# Fitting an antibody Fv to a clostridial helix-turn-helix protein

An arginine on a helix near the target's N-terminus met the starting antibody through a salt bridge, backbone hydrogen bonds and side-chain packing all at once. The target was a helix-turn-helix domain-containing protein from Clostridium, possibly just one domain of it. All structures and binding outcomes described here were computed, and none was measured.

Target sequence: MRILNIVENARKRLKLTQKNLAIKCRTRQSYISEIENYKRIPSKRLLLKLSKNLDLCPILIMQECLCRDCKIKEGCGIGKIIAKK

Starting Fv: VH: EVQLLESGGGLVQPGGSLRLSCAASGLTGVNYMLTWVRQAPGKGLEWVSGISGYTGRPYYADSVKGRFTISRDNSKNTLYLQMNSLRAEDTAVYYCAKAPSEYMYFDYWGQGTLVTVSS VL: DIQMTQSPSSLSASVGDRVTITCRSSQGIDNNLAWYQQKPEKAPQSLIYAASRLASGVPSRFSGSGSGTDFTLTISNLQPEDFATYYCQQDYAYPLTFGGGTKVEIK

In silico complex, binder last:
């Protein structure tokens, strides 16, 4: 994808290495790398840690992880409805 | 649509204080940053401060850190900038702006409010 | 802090011209670059984000290119309403920083 992963983008903006973020989330650097490269989705625990550390709503992170190749994501209202809150 | 309206600008003496407000409407969800961007007369743009729509975490430029405080009243959809220890170089038009959390580009701007710091 | 250097600081052009404005960052910023248009006594308006993506409602005669440290805004078929000052801005790292601006004037 031409657009940068929002986890990577937010991490860089905060001047965090993947290792720094992994330490903050109490996980392995490889797990962070896999998420940023779309190789793995975060567990619930990691999702909440990423959300807190990166200033990103968990729904936004999961949309990034799950909906990248979704054929119906245009016109899908579920993420927009929750984001309005 | 998102609408932003600043108020509270005016003339203040060096060392004085001023509080800017930004009334926001049409904001959806929490995945944005609300910011203050200023422009001195005849000069370019300078990012001053931002606050996360999700966590409420504040961010500051070094030039204002310790003197300015950004805050938000979610019940009133209003962004504030408390400016203390004002200096002549703080003279500028202050814009309220919004950025999506994915990319920190400012997709909505207010009209600006002028702050003049002069003896 | 990431410094953004724009060139030229000003230029003169005629309606219909193709105009190119450059922006250079003091370090690599991937595609984390936005462009704005500002007319006198008005707030800036977003043109481009992520180096090359058009903001909503922006005419297709505006385009952005580049990555890393060197970025270009191109205006094809310059229109009377395009005479304004243009700013680049990086969103790679806090503090967010802007270029010094490029004023586009009618010849």
């Amino acid at each position: 994808m031409r657009i940068l992963n929002i986890v990577e983008n937010a991490r860089k903006r905060l001047k965090l290495t993947q290792k720094n973020l992994a330490i903050k989330c109490r996980t392995r650097q490889s797990y962070i790398s896999e998420i940023e490269n779309y190789k793995r989705i975060p567990s619930k625990r990691l999702l909440l840690k990423l959300s807190k550390n990166l200033d990103l709503c968990p729904i936004l992170i999961m949309q990034e992880c799950l909906c990248r190749d979704c054929k119906i994501k245009e016109g899908c209202g579920i993420g927009k409805i929750i984001a309005k809150k | 649509e998102v609408q932003l309206l600043e108020s509270g600008g005016g003339l203040v003496q060096p060392g004085g204080s001023l509080r800017l407000s930004c009334a926001a409407s049409g904001l959806t969800g929490v995945n944005y940053m609300l910011t203050w961007v200023r422009q001195a007369p005849g000069k370019g743009l300078e990012w001053v401060s931002g606050i996360s729509g999700y966590t409420g975490r504040p961010y500051y430029a070094d030039s204002v850190k310790g003197r300015f405080t950004i805050s938000r009243d979610n019940s009133k959809n209003t962004l504030y900038l408390q400016m203390n220890s004002l200096r002549a170089e703080d003279t500028a038009v202050y814009y309220c702006a919004k950025a999506p959390s994915e990319y920190m580009y400012f997709d909505y701007w207010g009209q600006g409010t002028l702050v003049t710091v002069s003896s | 802090d990431i410094q953004m250097t724009q060139s030229p600081s000003s230029l003169s052009a005629s309606v219909g011209d193709r105009v190119t404005i450059t922006c250079r960052s003091s370090q690599g910023i991937d595609n984390n670059l936005a462009w704005y248009q500002q007319k006198p006594e008005k707030a800036p308006q977003s043109l481009i984000y992520a180096a090359s993506r058009l903001a909503s409602g922006v005419p297709s005669r505006f385009s952005g290119s580049g990555s890393g440290t060197d970025f270009t805004l191109t205006i094809s078929n310059l229109q009377p309403e395009d005479f304004a000052t243009y700013y680049c801005q990086q969103d790679y790292a806090y503090p967010l920083t802007f270029g010094g601006g490029t004023k586009v004037e009618i010849k």

Binder residues are marked HC (heavy chain) or LC (light chain), and unmarked residues belong to the target. Numbering runs sequentially along each chain and follows no antibody scheme.

That arginine, Arg13, was held by LC CDR-L3 and HC Met104, while HC CDR-H2 gathered around Asp55. Each design was made from, and compared with, the template: the leading sequence at that point.

## HC Y54F and LC N31Y

Together, HC Y54F and LC N31Y improved predicted binding. Without its hydroxyl, HC Phe54 gave up a hydrogen bond to Ser51 but still lay against Asp55, Leu56, Cys57 and Pro58. In CDR-L1, LC Asn31 had only grazed Arg2, whereas the larger LC Tyr31 rested against Met1 and Arg2. That added surface may have outweighed the losses, which included HC Arg57's salt bridge to Asp55. This design became the template.

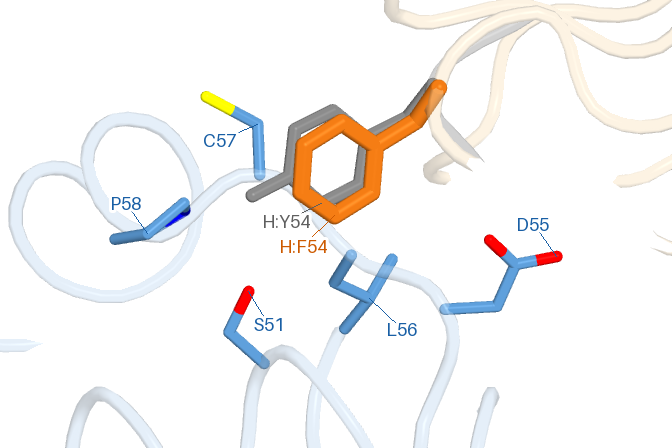
HC Y54F beside Ser51 and Asp55 to Pro58, with the old side chain gray, the new one orange and target residues blue. Dashes in these pictures mark polar contacts in a single prediction; the text counts only contacts that most of the models share.

## HC N31F and LC Y94E

With HC N31F and LC Y94E, predicted affinity fell. The complex could not be modelled reliably, so the new contacts were unknown. HC Asn31 had touched Leu60, and LC Tyr94 had covered Arg13 and Leu14. Glutamate is a poor substitute for a ring beside leucine, but either change could have been responsible.

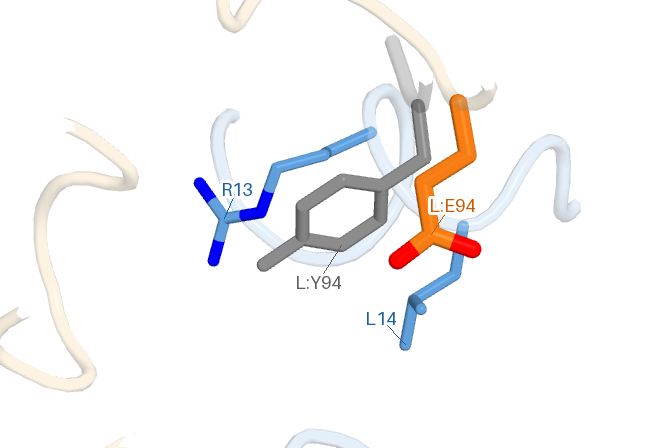
LC Y94E with the target's Arg13 and Leu14.

## HC Y59E and LC Y92W

The design carrying HC Y59E and LC Y92W was predicted to bind far more weakly, and its placement on the target was uncertain. HC Tyr59 had leaned on Leu14 and hydrogen-bonded to Asp55, so a glutamate there may have been repelled. Tryptophan may also have been too bulky where LC Tyr92 had met Lys12.

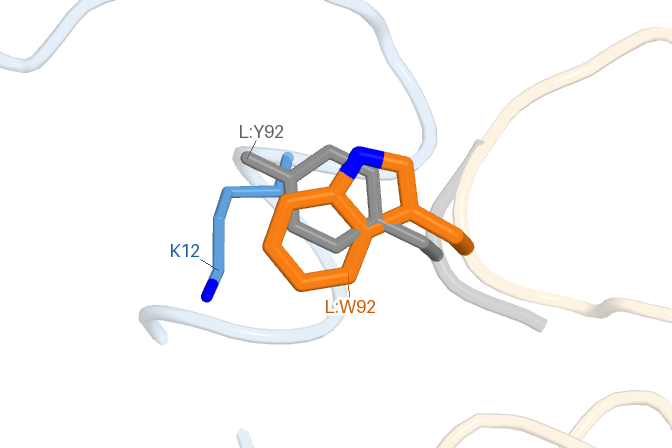
LC Y92W next to Lys12.

## HC G29T and HC S52D

Predicted binding was reduced by HC G29T with HC S52D. Neither glycine nor threonine at HC position 29 held a lasting contact. HC Ser52, however, had hydrogen-bonded to Asp55, and aspartate put a negative charge beside that carboxylate. Repulsion was the likely cost, even though HC Arg57 regained its salt bridge.

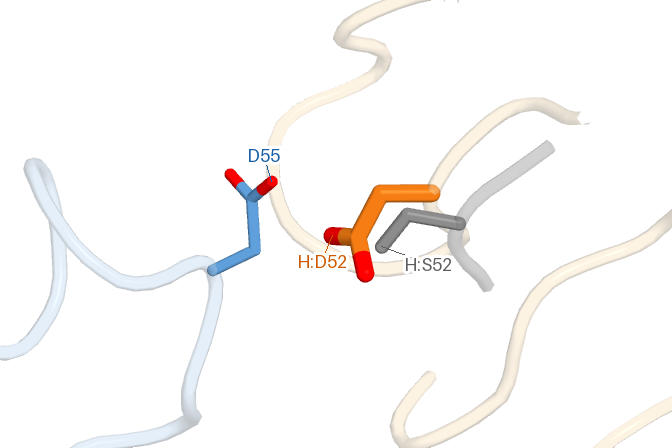
HC S52D next to Asp55.

## HC Y59L and LC Y94R

Combining HC Y59L with LC Y94R was predicted to destabilize the complex severely, and no dependable binding geometry emerged. Both tyrosines had bordered Leu14. Leucine could not supply HC Tyr59's hydrogen bond to Asp55, and LC Arg94 would have brought positive charge toward Arg13 and Lys15. Either might explain the drop.

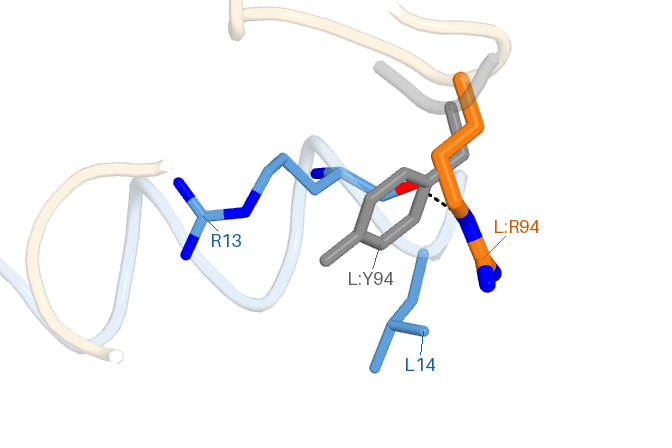
LC Y94R with Arg13 and Leu14.

## HC Y32R and HC R57K

Predicted affinity dropped with HC Y32R and HC R57K. In the template, HC Tyr32 had no persistent contact and HC Arg57 only brushed Leu14, Asn53 and Asp55. Since the new complex had no trustworthy model, the contacts left this result unexplained.

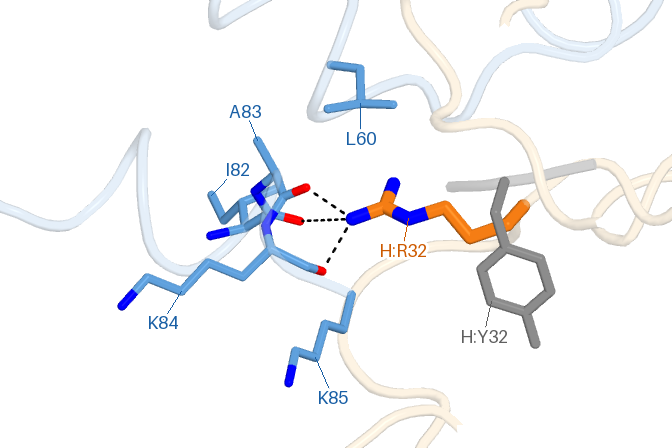
HC Y32R with Leu60 and Ile82 to Lys85.

## HC T28Q and HC F54I

HC T28Q and HC F54I left predicted binding essentially unchanged. HC Gln28 skimmed Lys85 as threonine had. HC Ile54 kept Asp55, Leu56 and Cys57 but no longer reached Pro58, while nearby binder residues gained packing. An aliphatic side chain thus seemed tolerable here, though the template kept its phenylalanine.

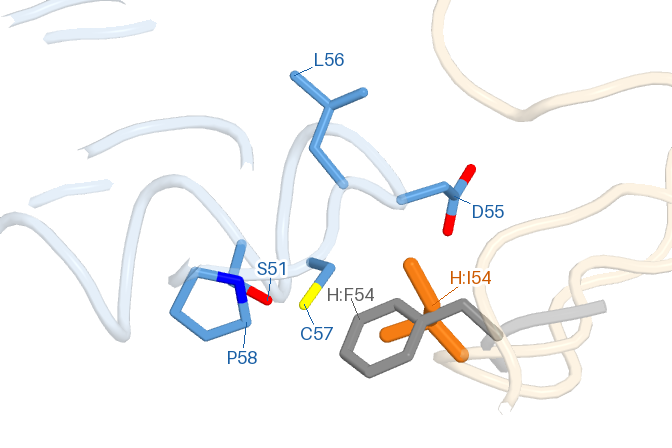
HC F54I beside Ser51 and Asp55 to Pro58.

## HC E102Y and LC Y92N

The pair HC E102Y and LC Y92N was predicted to bind more tightly. In CDR-H3, HC Glu102 had lain against Ile6 and Leu60. Tyrosine kept Ile6 and traded Leu60 for packing and a hydrogen bond with Glu64, a partner better suited to a hydroxyl than to another acid. LC Asn92 replaced ring packing against Lys12 with a hydrogen bond. Both positions kept their backbone bonds to Arg13. Either change could have driven the gain, and both entered the template.

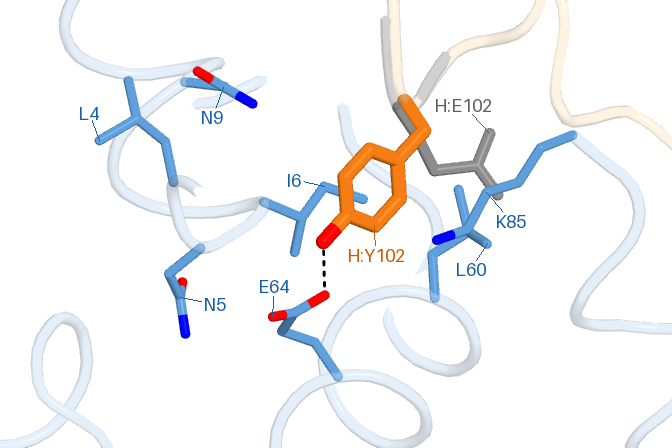
HC E102Y amid Leu4, Asn5, Ile6, Asn9, Leu60, Glu64 and Lys85.

## HC S52D and LC Y94F

When HC S52D was paired with LC Y94F, predicted affinity fell sharply. LC Phe94 reproduced the tyrosine's contacts with Arg13, Leu14 and Lys15, whereas HC Asp52 again replaced a hydrogen bond with like charge beside Asp55. That made the aspartate the likelier cause, though a role for the missing tyrosine hydroxyl could not be excluded.

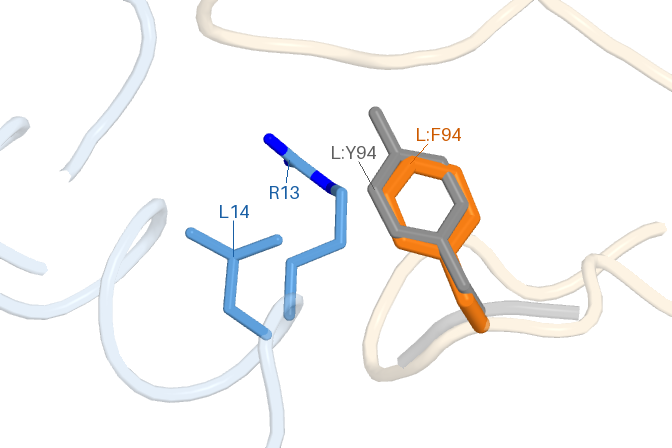
LC Y94F with Arg13 and Leu14.

## LC D30M and LC N92D

LC D30M with LC N92D greatly reduced predicted binding. LC Met30 still touched Leu4 but could not keep the aspartate's salt bridge to Lys12. LC Asp92 did not take over that role, and it lost the asparagine's hydrogen bonds to Lys12 and the Arg13 backbone. Lys12 apparently needed well-placed partners, and a nearby negative charge was not enough.

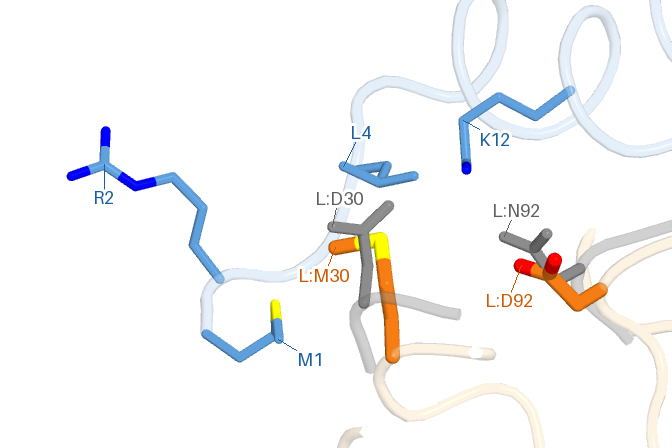
LC D30M and LC N92D with Met1, Arg2, Leu4 and Lys12.

## LC D30E

On its own, LC D30E was predicted to weaken binding. Glutamate preserved the Lys12 salt bridge and Leu4 contact and also reached Met1, but LC Asn92 lost its hydrogen bond to Lys12. The extra methylene may have shifted the lysine out of a position that served both partners.

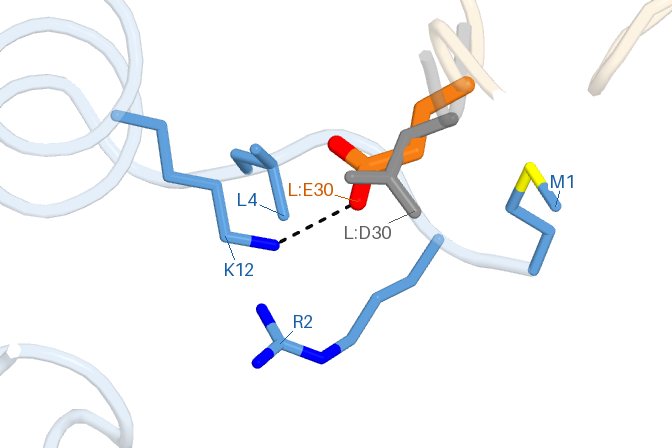
LC D30E with Met1, Arg2, Leu4 and Lys12.

## HC Y59S

The single change HC Y59S lowered predicted affinity. Serine kept a hydroxyl but made no lasting contact, where tyrosine had spanned Leu14 and Asp55. The hydrogen bonds from HC Ser52 to Asp55 and from HC Tyr102 to Glu64 also disappeared. The ring probably supplied both packing and the reach to deliver its hydroxyl.

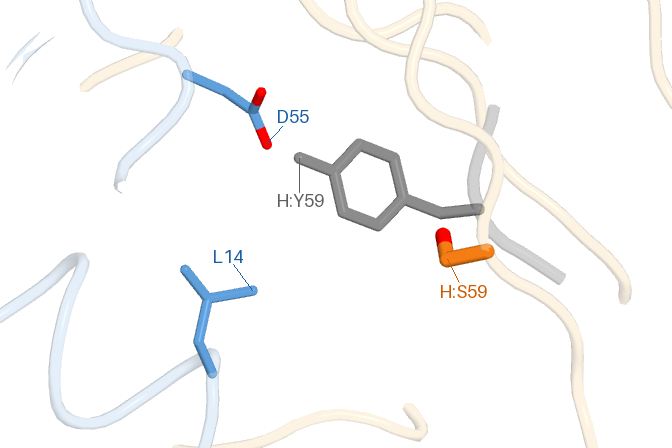
HC Y59S with Leu14 and Asp55.

## LC Y31N and LC D91K

The reversion LC Y31N, combined with LC D91K, was predicted to destabilize the complex. Asparagine gave up the packing against Met1 and Arg2. LC Lys91 kept the backbone hydrogen bond to Arg13 but turned a salt bridge into a meeting of positive charges. Both losses plausibly contributed.

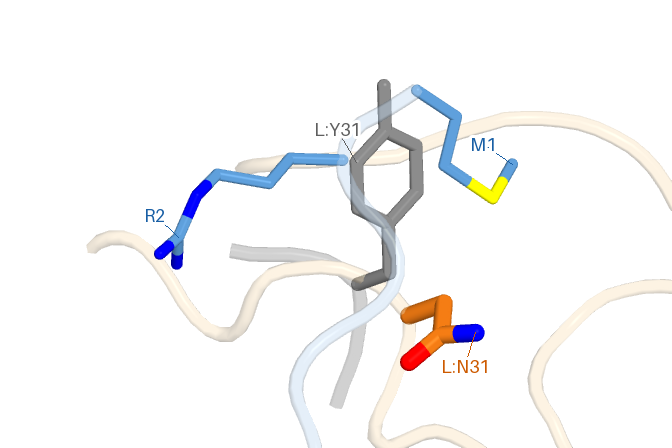
LC Y31N with Met1 and Arg2.

## LC P95M

With LC P95M alone, the Fv was predicted to bind much more weakly. Proline had only grazed Lys15 and methionine held no contact, too small a difference to explain the result. Proline at this position commonly shapes CDR-L3, so replacing it may have unsettled the loop that bound Arg13.

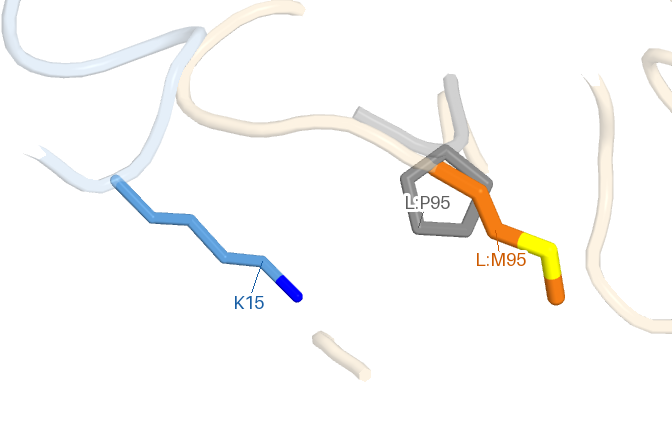
LC P95M near Lys15.

## HC T55Q

Predicted affinity rose with HC T55Q. Threonine had packed against Asp55 and hydrogen-bonded to it. The longer glutamine gave up the packing, kept the bond and added one to the backbone of Lys52, while HC Arg57 moved its own bond from the Lys52 backbone to that of Asn53. The amide seemingly extended the polar network without adding charge. This design became the template.

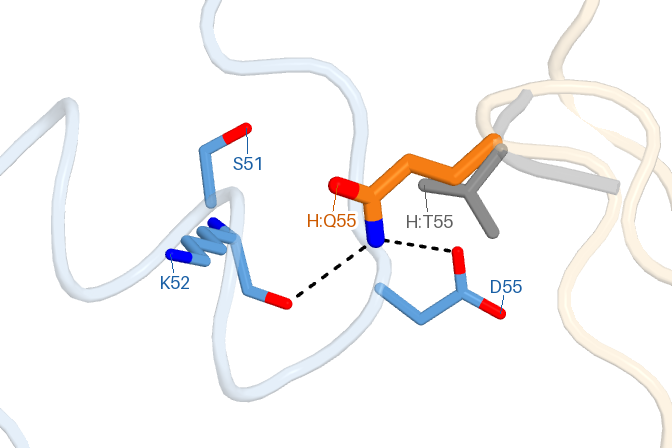
HC T55Q with Ser51, Lys52 and Asp55.

## HC N31Y

HC N31Y reduced predicted binding. In this template, HC Asn31 touched Leu60 and hydrogen-bonded to the Ile82 backbone. Tyrosine kept Leu60 and added Cys57 but lost that bond, and LC Arg53 gained one to the Lys85 backbone. The small amide appeared to be worth more than the extra packing.

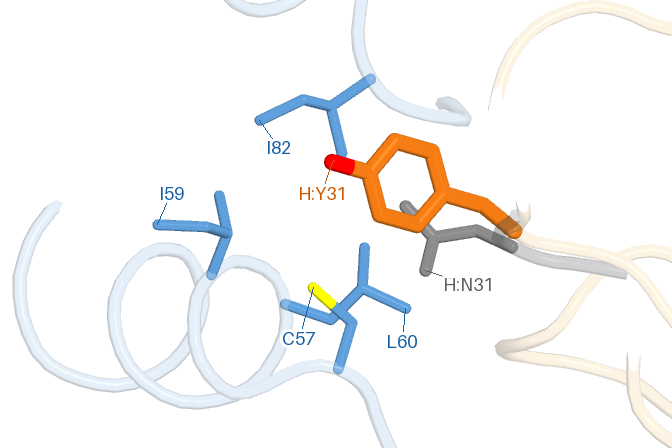
HC N31Y amid Cys57, Ile59, Leu60 and Ile82.

## HC G29D and HC N31A

Weaker binding was predicted for HC G29D with HC N31A. HC Asp29 found no stable partner, although glycine had been close to Lys85. HC Ala31 lost the Ile82 bond and only skimmed Leu60. Farther away, LC Asp91 lost its salt bridge to Arg13. The result was consistent with a preference for asparagine at HC position 31, without isolating it.

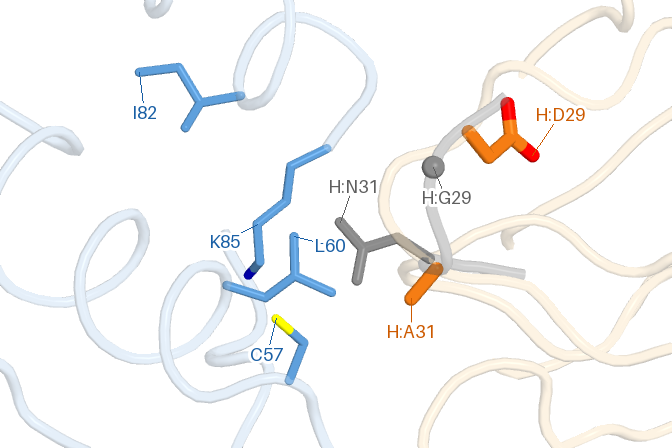
HC N31A and HC G29D with Cys57, Leu60, Ile82 and Lys85.

## The final design

The best design overall carried HC Y54F, T55Q and E102Y with LC N31Y and Y92N. It was predicted to bind far more tightly than the starting Fv, although its modelled interface was only moderately confident.

Final Fv: VH: EVQLLESGGGLVQPGGSLRLSCAASGLTGVNYMLTWVRQAPGKGLEWVSGISGFQGRPYYADSVKGRFTISRDNSKNTLYLQMNSLRAEDTAVYYCAKAPSYYMYFDYWGQGTLVTVSS VL: DIQMTQSPSSLSASVGDRVTITCRSSQGIDYNLAWYQQKPEKAPQSLIYAASRLASGVPSRFSGSGSGTDFTLTISNLQPEDFATYYCQQDNAYPLTFGGGTKVEIK

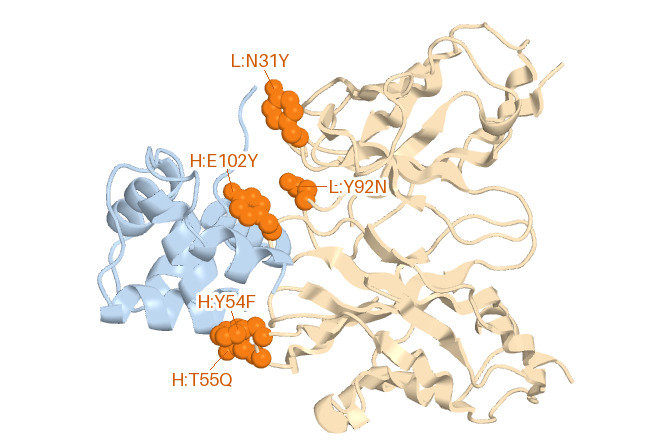
The whole final complex, with the target pale blue, the binder pale orange and side chains that differ from the start as orange spheres.

## What this target wants from a binder

Around Lys12 to Lys15, the predictions favored an intact CDR-L3, with LC Asp91 paired to Arg13, LC Tyr94 over Arg13 and Leu14, and LC Pro95 retained. Lys12 was best served by the short acid LC Asp30 together with the neutral amide LC Asn92.

Around Asp55, they favored uncharged hydrogen-bond donors of the right length: HC Ser52, Gln55 and Tyr59. Next to these, a hydrophobic side chain at HC position 54 covered Leu56 and Cys57.

Elsewhere, the favored designs placed HC Tyr102 between Ile6 and Glu64 and LC Tyr31 against Met1 and Arg2, though each arrived with a second change. The small amide of HC Asn31 suited Leu60 and the Ile82 backbone.

The predictions argued against acids near Asp55, positive charges near Arg13, lengthening or neutralizing LC Asp30, shortening HC Tyr59, a bulky ring at HC position 31, and replacing the CDR-L3 proline.